# Designing an antibody Fv against a glutaredoxin domain-containing protein

Target, a glutaredoxin domain-containing protein from Actinomycetota: MARDVVLYVEQPGSMEGTQTEEFLREMGVNFTIRNIADGDEKAVAELERLEASTTPVTVAGDEVIVGFDRERLEKLAKS

Starting heavy chain (HC) and light chain (LC), each numbered sequentially: VH: QVQLQESGPGLVAPSQSLSITCTVSGFSLTGHFINWVRQPPGKGLEWLGMIDTDGYTYYNSALKSRLSISKDNSKSQVFLKMNSLHTDDTARYYCARWSVFFLGYWGQGTTVTVSS VL: DIVLTQSPASLSASVGETVTITCRASGNVGNYVAWYQQKQGKSPQLLVYYVSQRRDGVPSRFSGSGSGTQYSLKINSLQPDDFGSYYCQHQDDGATFGGGTKLEIK

Here is the predicted structure of the unmutated complex.
């Protein structure tokens, strides 16, 4: 069953944000990008609620993946 | 629940080294950065440095030559070392957990007095 | 290195008054500005982050604003519990604090 996937980033300039976006696209995951560098206050509030230590953050249901975690992102893509 | 607690020597002589330990609970050091901040009596907050999840360190440029931050993930401990102490290094020393936007969790701090 | 210049350094005010504390950055700091309250003998407590976002549980009488190099914390209708010290802060690949503002009861 497909899950709603949201990718939170700080762009431009984030290598890990770019790596994560490209990896998710390569794996065929449908996702929405939210960029907190653009003043997206709802995204900022969501990241604060998740207690995020850094970006990027990939959220799918209860799964929260911080950074470019290839193993967890690949598992997410195949679920 | 997230907790941080500092433990330090209390009184240290000038020219010696300071060592403080931050013990954390409720989260893993493999997933969070830890910062050090100090506050001299009656003065403001001064950021000292931080250590990231991979162990890379960042320091206040004015103090960099005297500072060393390290950690032991398995013991949930972060260490601050400051060399060549002066009496104006007397302060309350805090560790705090980094978030993208702020320092959200602080220990209660430990007071270090540098005096002969 | 970014330097934050906070003003005033100290301020006396009465309960019910409105006060504004300012923070000027030596360069553009964008939206990564936070404000902390510190009561005597206690650790700093986050009030506002991302310029204007209040942490959960922070009363709406606290509001942050600003852009570029100029930022403010406004406290409407001061309460007895609001007296203490206030710090602005910026973070990127490290952190820096303003010099602080001591808010005292008149």

Every structure and binding outcome here was computed, and nothing was measured.

## 1. LC Y49V

The first candidate changed LC Y49, a framework residue resting against V44 and E48 of a target helix. Predicted consequence of the mutation: weakened binding. No reliable pose emerged, perhaps because valine was too short to cover the helix.

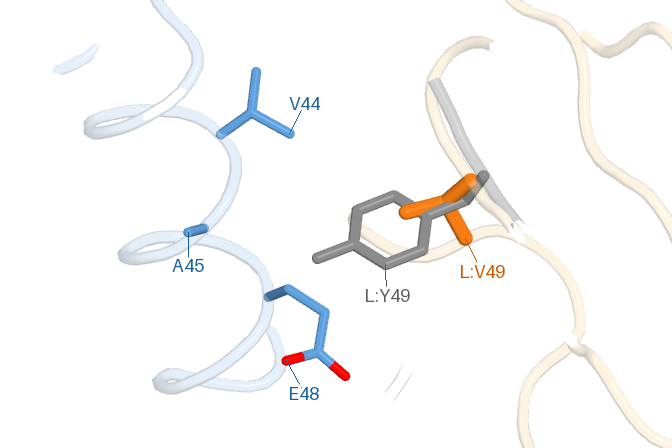
LC Y49V overlaid on the earlier pose near target V44, A45 and E48, with the old side chain gray, the new one orange and target residues blue. Here and below, any dashes link polar atoms that lie close in one sampled model; the text follows the consensus of the predictions, so the two can differ.

## 2. HC W98Q

HC W98, in CDR-H3, only grazed target S53. The model suggested that glutamine left affinity lower than before. The candidate could not be placed with confidence. So marginal a contact hardly explained this, though the tryptophan may have supported the loop's shape.

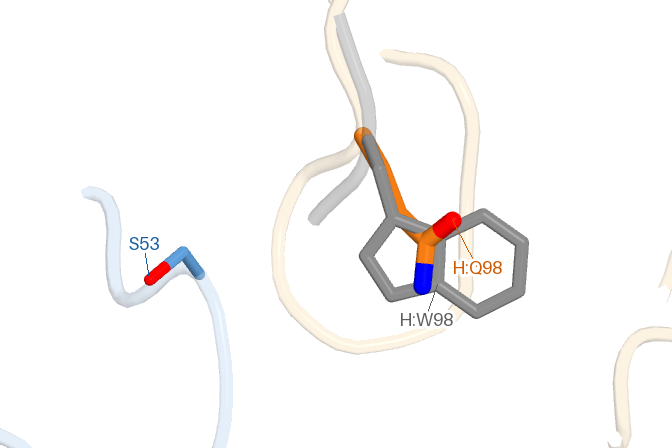
HC W98Q overlaid on the earlier pose, beside target S53.

## 3. HC V100I

HC V100, in CDR-H3, lay against target A52 and T54 and shared a backbone hydrogen bond with A52. With isoleucine swapped in, the Fv ended up a stronger predicted binder, and this candidate became the parent sequence.

The backbone bond disappeared, but I100 also reached target L47 and S53, while LC Y50 gained contact with target E41. The extra carbon probably filled this patch more completely.

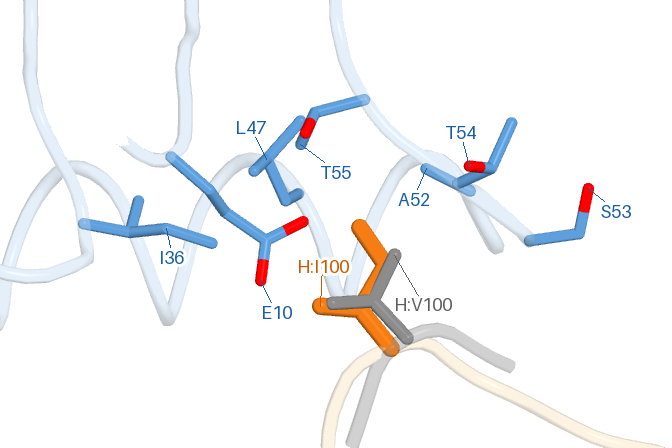
HC V100I with target L47, A52, S53 and T54.

## 4. HC F101N

The next CDR-H3 residue, HC F101, sat on target I36 and V44. Asparagine sharply weakened predicted binding and left no dependable pose. A small polar amide was probably a poor partner for these hydrocarbon side chains.

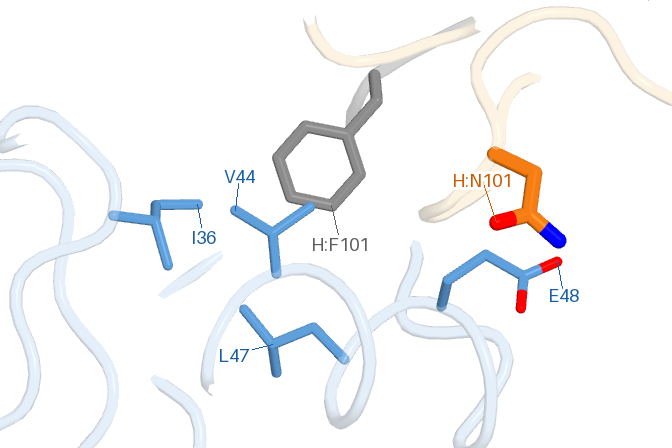
HC F101N overlaid on the earlier pose, with target I36, V44, L47 and E48.

## 5. HC F101L

Here leucine replaced the same ring over target I36 and V44. For this mutation, computed binding was lower.

L101 kept V44 but lost I36. LC S52 gained a hydrogen bond to target E41, while HC W98 and S99 lost theirs to the target backbone at S53 and A52. Hydrophobicity alone seemed insufficient without the ring's reach.

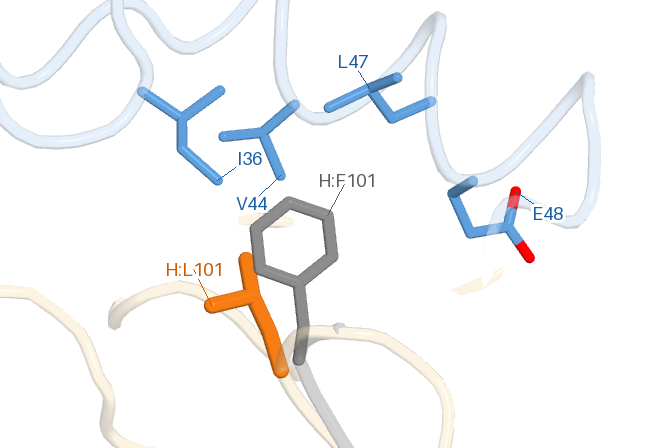
HC F101L with target I36, V44, L47 and E48.

## 6. HC I100L

HC I100 touched target L47, A52, S53 and T54. Predicted consequence of changing it to leucine: weakened binding.

L100 restored the backbone bond with A52 but missed L47, and HC S99 lost its bond to A52. Since the two residues are isomers, the position of the branch probably mattered.

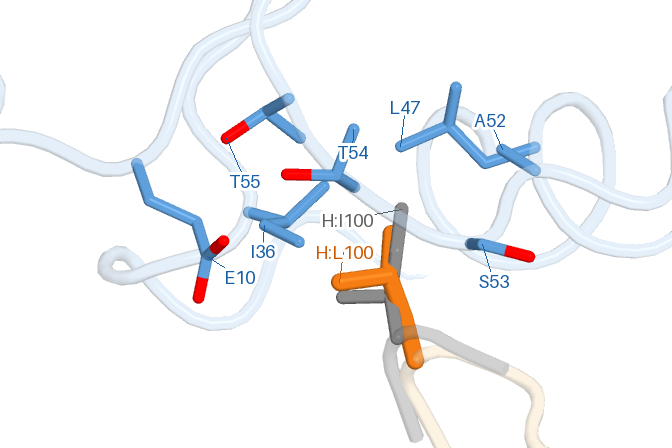
HC I100L with target L47, A52, S53 and T54.

## 7. LC Y50R

LC Y50, in CDR-L2, hydrogen-bonded to the target backbone at I36 and G39 and lay against G39, E41 and V44. The model suggested that arginine left affinity far lower than before.

No trustworthy pose was found. Despite the acidic target residues nearby, a flexible cation apparently could not replace a flat ring bearing a well-placed hydroxyl.

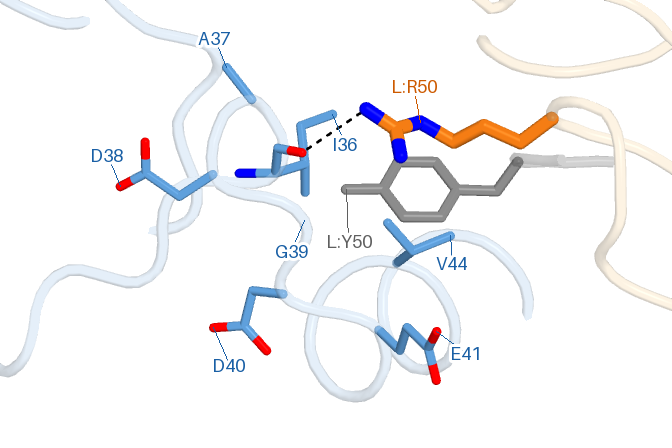
LC Y50R with target I36, G39, E41 and V44.

## 8. LC Y32M

LC Y32, in CDR-L1, formed a hydrogen bond with target E10. With methionine swapped in, the Fv was predicted to bind much like the parent sequence, which was retained.

M32 only brushed E10. HC I100 gained target T55 but lost S53, HC F101 gained target L47, and HC G31 and S99 lost hydrogen bonds. The even result suggested that the bond to E10 was dispensable.

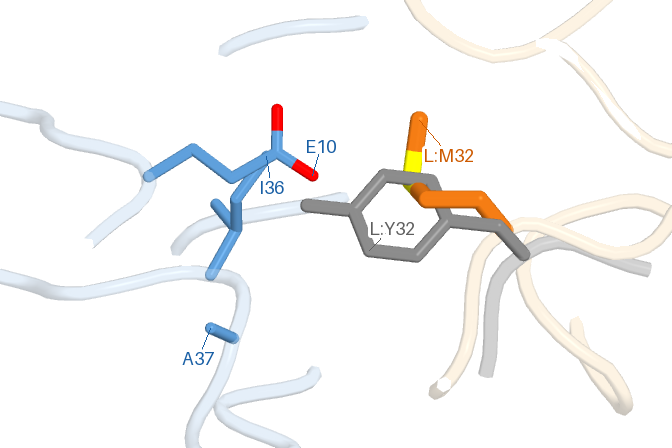
LC Y32M with target E10, I36 and A37.

## 9. LC Q53L

LC Q53, in CDR-L2, leaned on target E41 and hydrogen-bonded to it. Leucine strengthened predicted binding, and the mutation joined HC V100I in the parent sequence.

L53 stayed against E41 and added target V44. LC S52 picked up a hydrogen bond to E41, although HC S99 lost its bond to target A52. Covering the nonpolar part of the helix was probably worth more than the glutamine's bond.

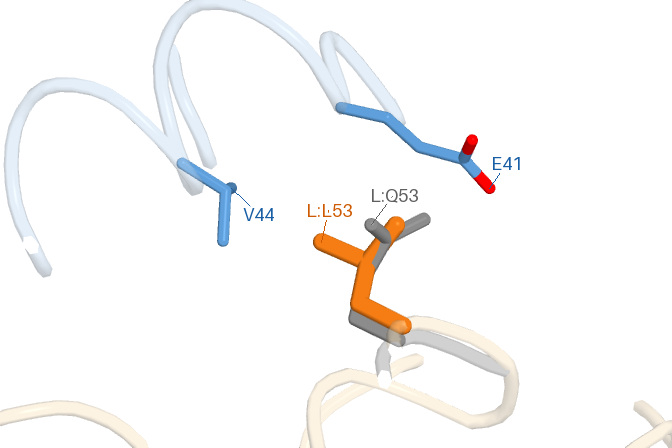
LC Q53L with target E41 and V44.

## 10. HC F101I

This candidate put isoleucine where HC F101 met target I36 and V44. Computed binding was lower.

I101 held no lasting contact with the target. LC L53 gained target A45, and HC F33 lost target S53. Like leucine, isoleucine seemed unable to span the surface that the ring covered.

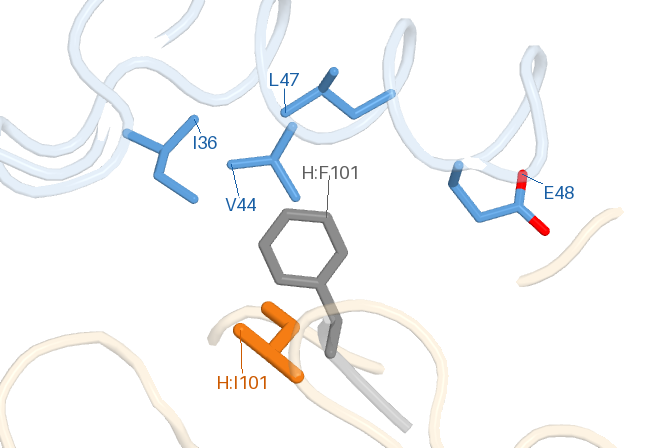
HC F101I with target I36, V44, L47 and E48.

## 11. LC Y50R

Arginine was tried again, now alongside LC L53, with LC Y50 still bonded to the target backbone at I36 and G39 and touching G39, E41 and V44. Predicted consequence: greatly weakened binding.

R50 kept the I36 bond and the V44 contact but lost G39 and E41. HC I100 and F101 gained contacts, while HC G31, LC Y49 and LC S52 lost some. Arginine apparently reproduced only part of the tyrosine's fit.

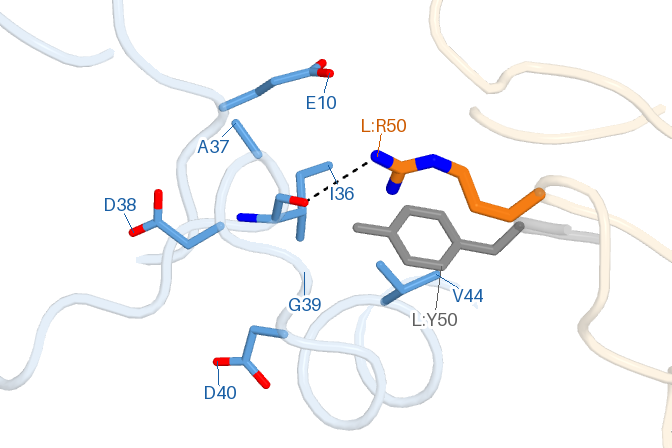
LC Y50R with target I36, G39 and V44.

## 12. HC F102H

HC F102, in CDR-H3, rested on target E48. The model suggested that histidine left affinity higher than before, and the mutation was carried forward.

H102 preserved the contact and added a hydrogen bond to E48. HC I100 regained its backbone bond with target A52, and HC F101 reached target L47. A ring able to donate a hydrogen bond plausibly suited the carboxylate better than a purely nonpolar one.

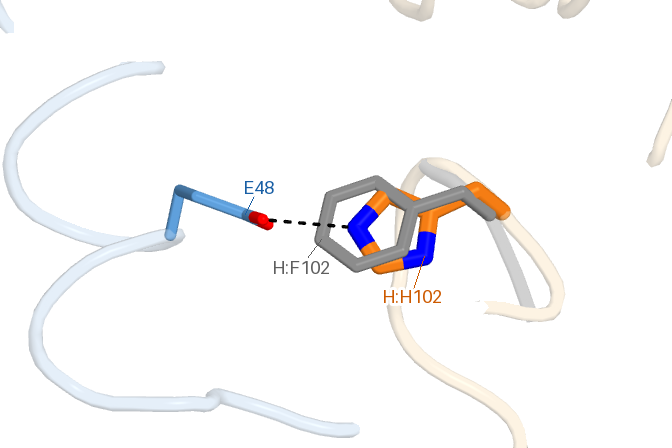
HC F102H beside target E48.

## 13. LC Y32F

This mutation removed the hydroxyl through which LC Y32 bonded to target E10. The Fv ended up a stronger predicted binder and became the parent sequence.

F32 settled against target E10 and I36. Together with the neutral result for methionine, this suggested that the position gained more from a ring's packing than from a hydrogen bond.

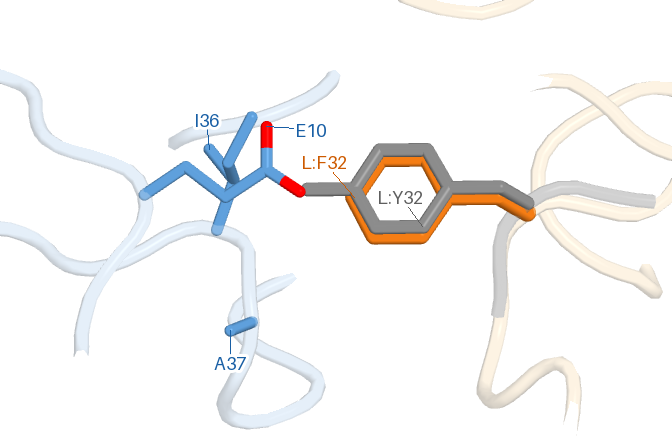
LC Y32F with target E10, I36 and A37.

## 14. HC I100V

HC I100, now touching target A52, S53 and T54 and backbone-bonded to A52, was returned to valine. The reversion weakened predicted binding.

V100 kept only the backbone bond, and HC F33 and W98 lost their hold on target S53. Isoleucine's extra carbon again appeared useful, perhaps also for seating neighboring residues.

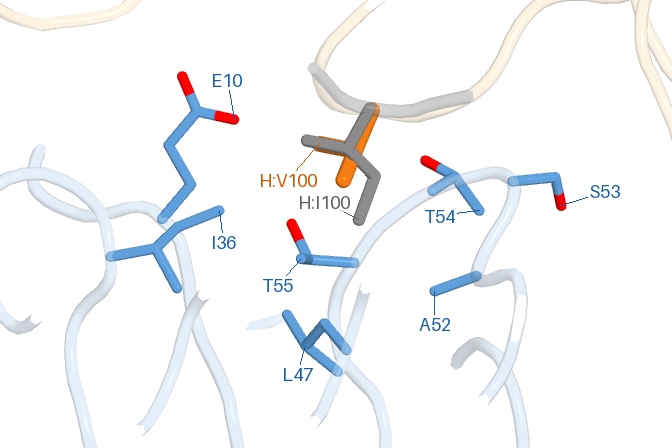
HC I100V with target A52, S53 and T54.

## 15. LC Y49R

LC Y49 lay against target E48 in the parent sequence. For arginine at this position, computed binding was much lower.

The model found no convincing pose, although a salt bridge might have seemed possible. With valine also unfavorable, the position probably needed a broad ring more than a complementary charge.

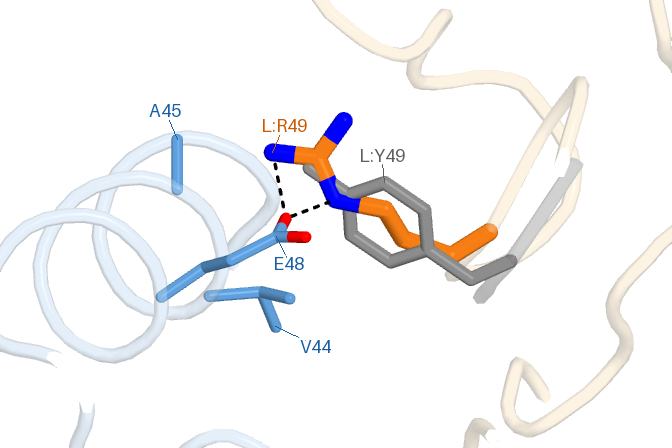
LC Y49R with target V44, A45 and E48.

## 16. LC F32G

Glycine removed the LC F32 side chain from target E10 and I36. Predicted consequence: greatly weakened binding.

G32 made no persistent contact. HC F33 and W98 also lost packing against target S53, and HC I100 lost its bond with target A52. Bulk here, which tyrosine and methionine had also supplied, may have steadied the wider interface.

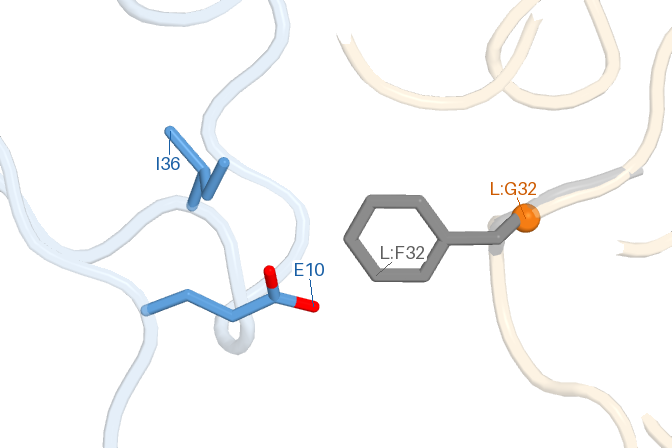
LC F32G with target E10 and I36.

## 17. HC W98Q

HC W98 now pressed against target S53 and hydrogen-bonded to its backbone. The model suggested that glutamine left affinity lower than before.

Q98 did not stay in touch with the target, HC F33 lost S53, and HC I100 lost its bond with target A52. Both tests of this mutation were consistent with tryptophan helping to hold CDR-H3 in place.

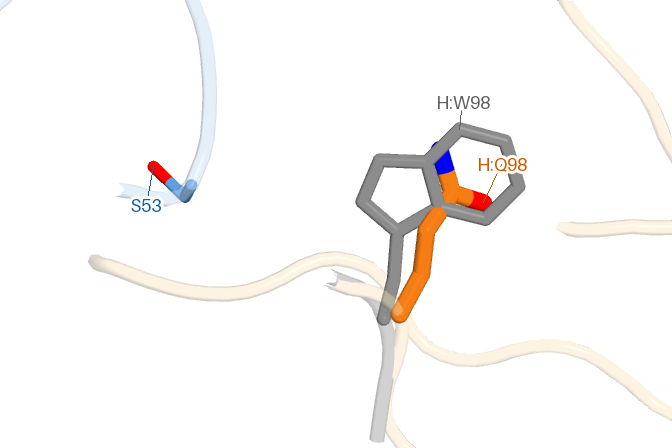
HC W98Q beside target S53.

## What the target wants from a binder

The best design was candidate 13, carrying HC V100I + HC F102H + LC Y32F + LC Q53L. It had a confidently modelled interface and was predicted to bind far better than the starting Fv.

Final sequences: VH: QVQLQESGPGLVAPSQSLSITCTVSGFSLTGHFINWVRQPPGKGLEWLGMIDTDGYTYYNSALKSRLSISKDNSKSQVFLKMNSLHTDDTARYYCARWSIFHLGYWGQGTTVTVSS VL: DIVLTQSPASLSASVGETVTITCRASGNVGNFVAWYQQKQGKSPQLLVYYVSLRRDGVPSRFSGSGSGTQYSLKINSLQPDDFGSYYCQHQDDGATFGGGTKLEIK

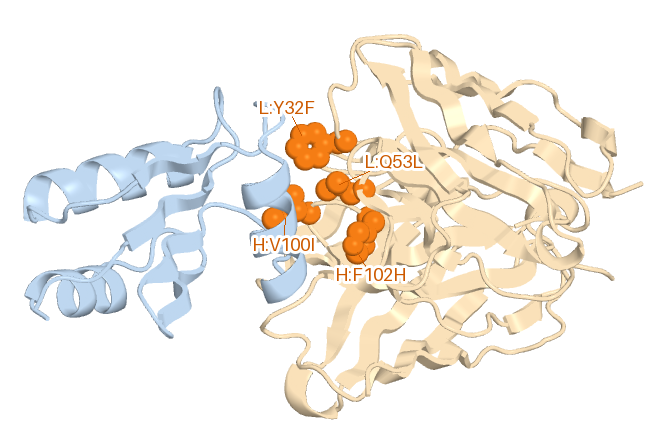
The final complex, with the target pale blue, the binder pale orange and the side chains that differ from the start as orange spheres.

The predictions favored broad coverage of the target's hydrophobic patch: phenylalanine at HC 101 over I36, V44 and L47, phenylalanine at LC 32 against E10 and I36, and leucine at LC 53 against E41 and V44. On the target's A52 to T54 loop, they favored isoleucine at HC 100 and tryptophan at HC 98.

Polar groups were favored on rings, with tyrosine at LC 50 bonding to the target backbone at I36 and G39, and histidine at HC 102 bonding to target E48, where the tyrosine at LC 49 also rested. The HC R97 salt bridge to target E51 and the HC G31 and F33 contacts with target S53 completed the interface, but these residues were never mutated.

The predictions argued against arginine at LC 49 or 50, however acidic the target looked, against valine or leucine at HC 100, and against giving up the rings at HC 98, HC 101, LC 32 and LC 49 for smaller side chains.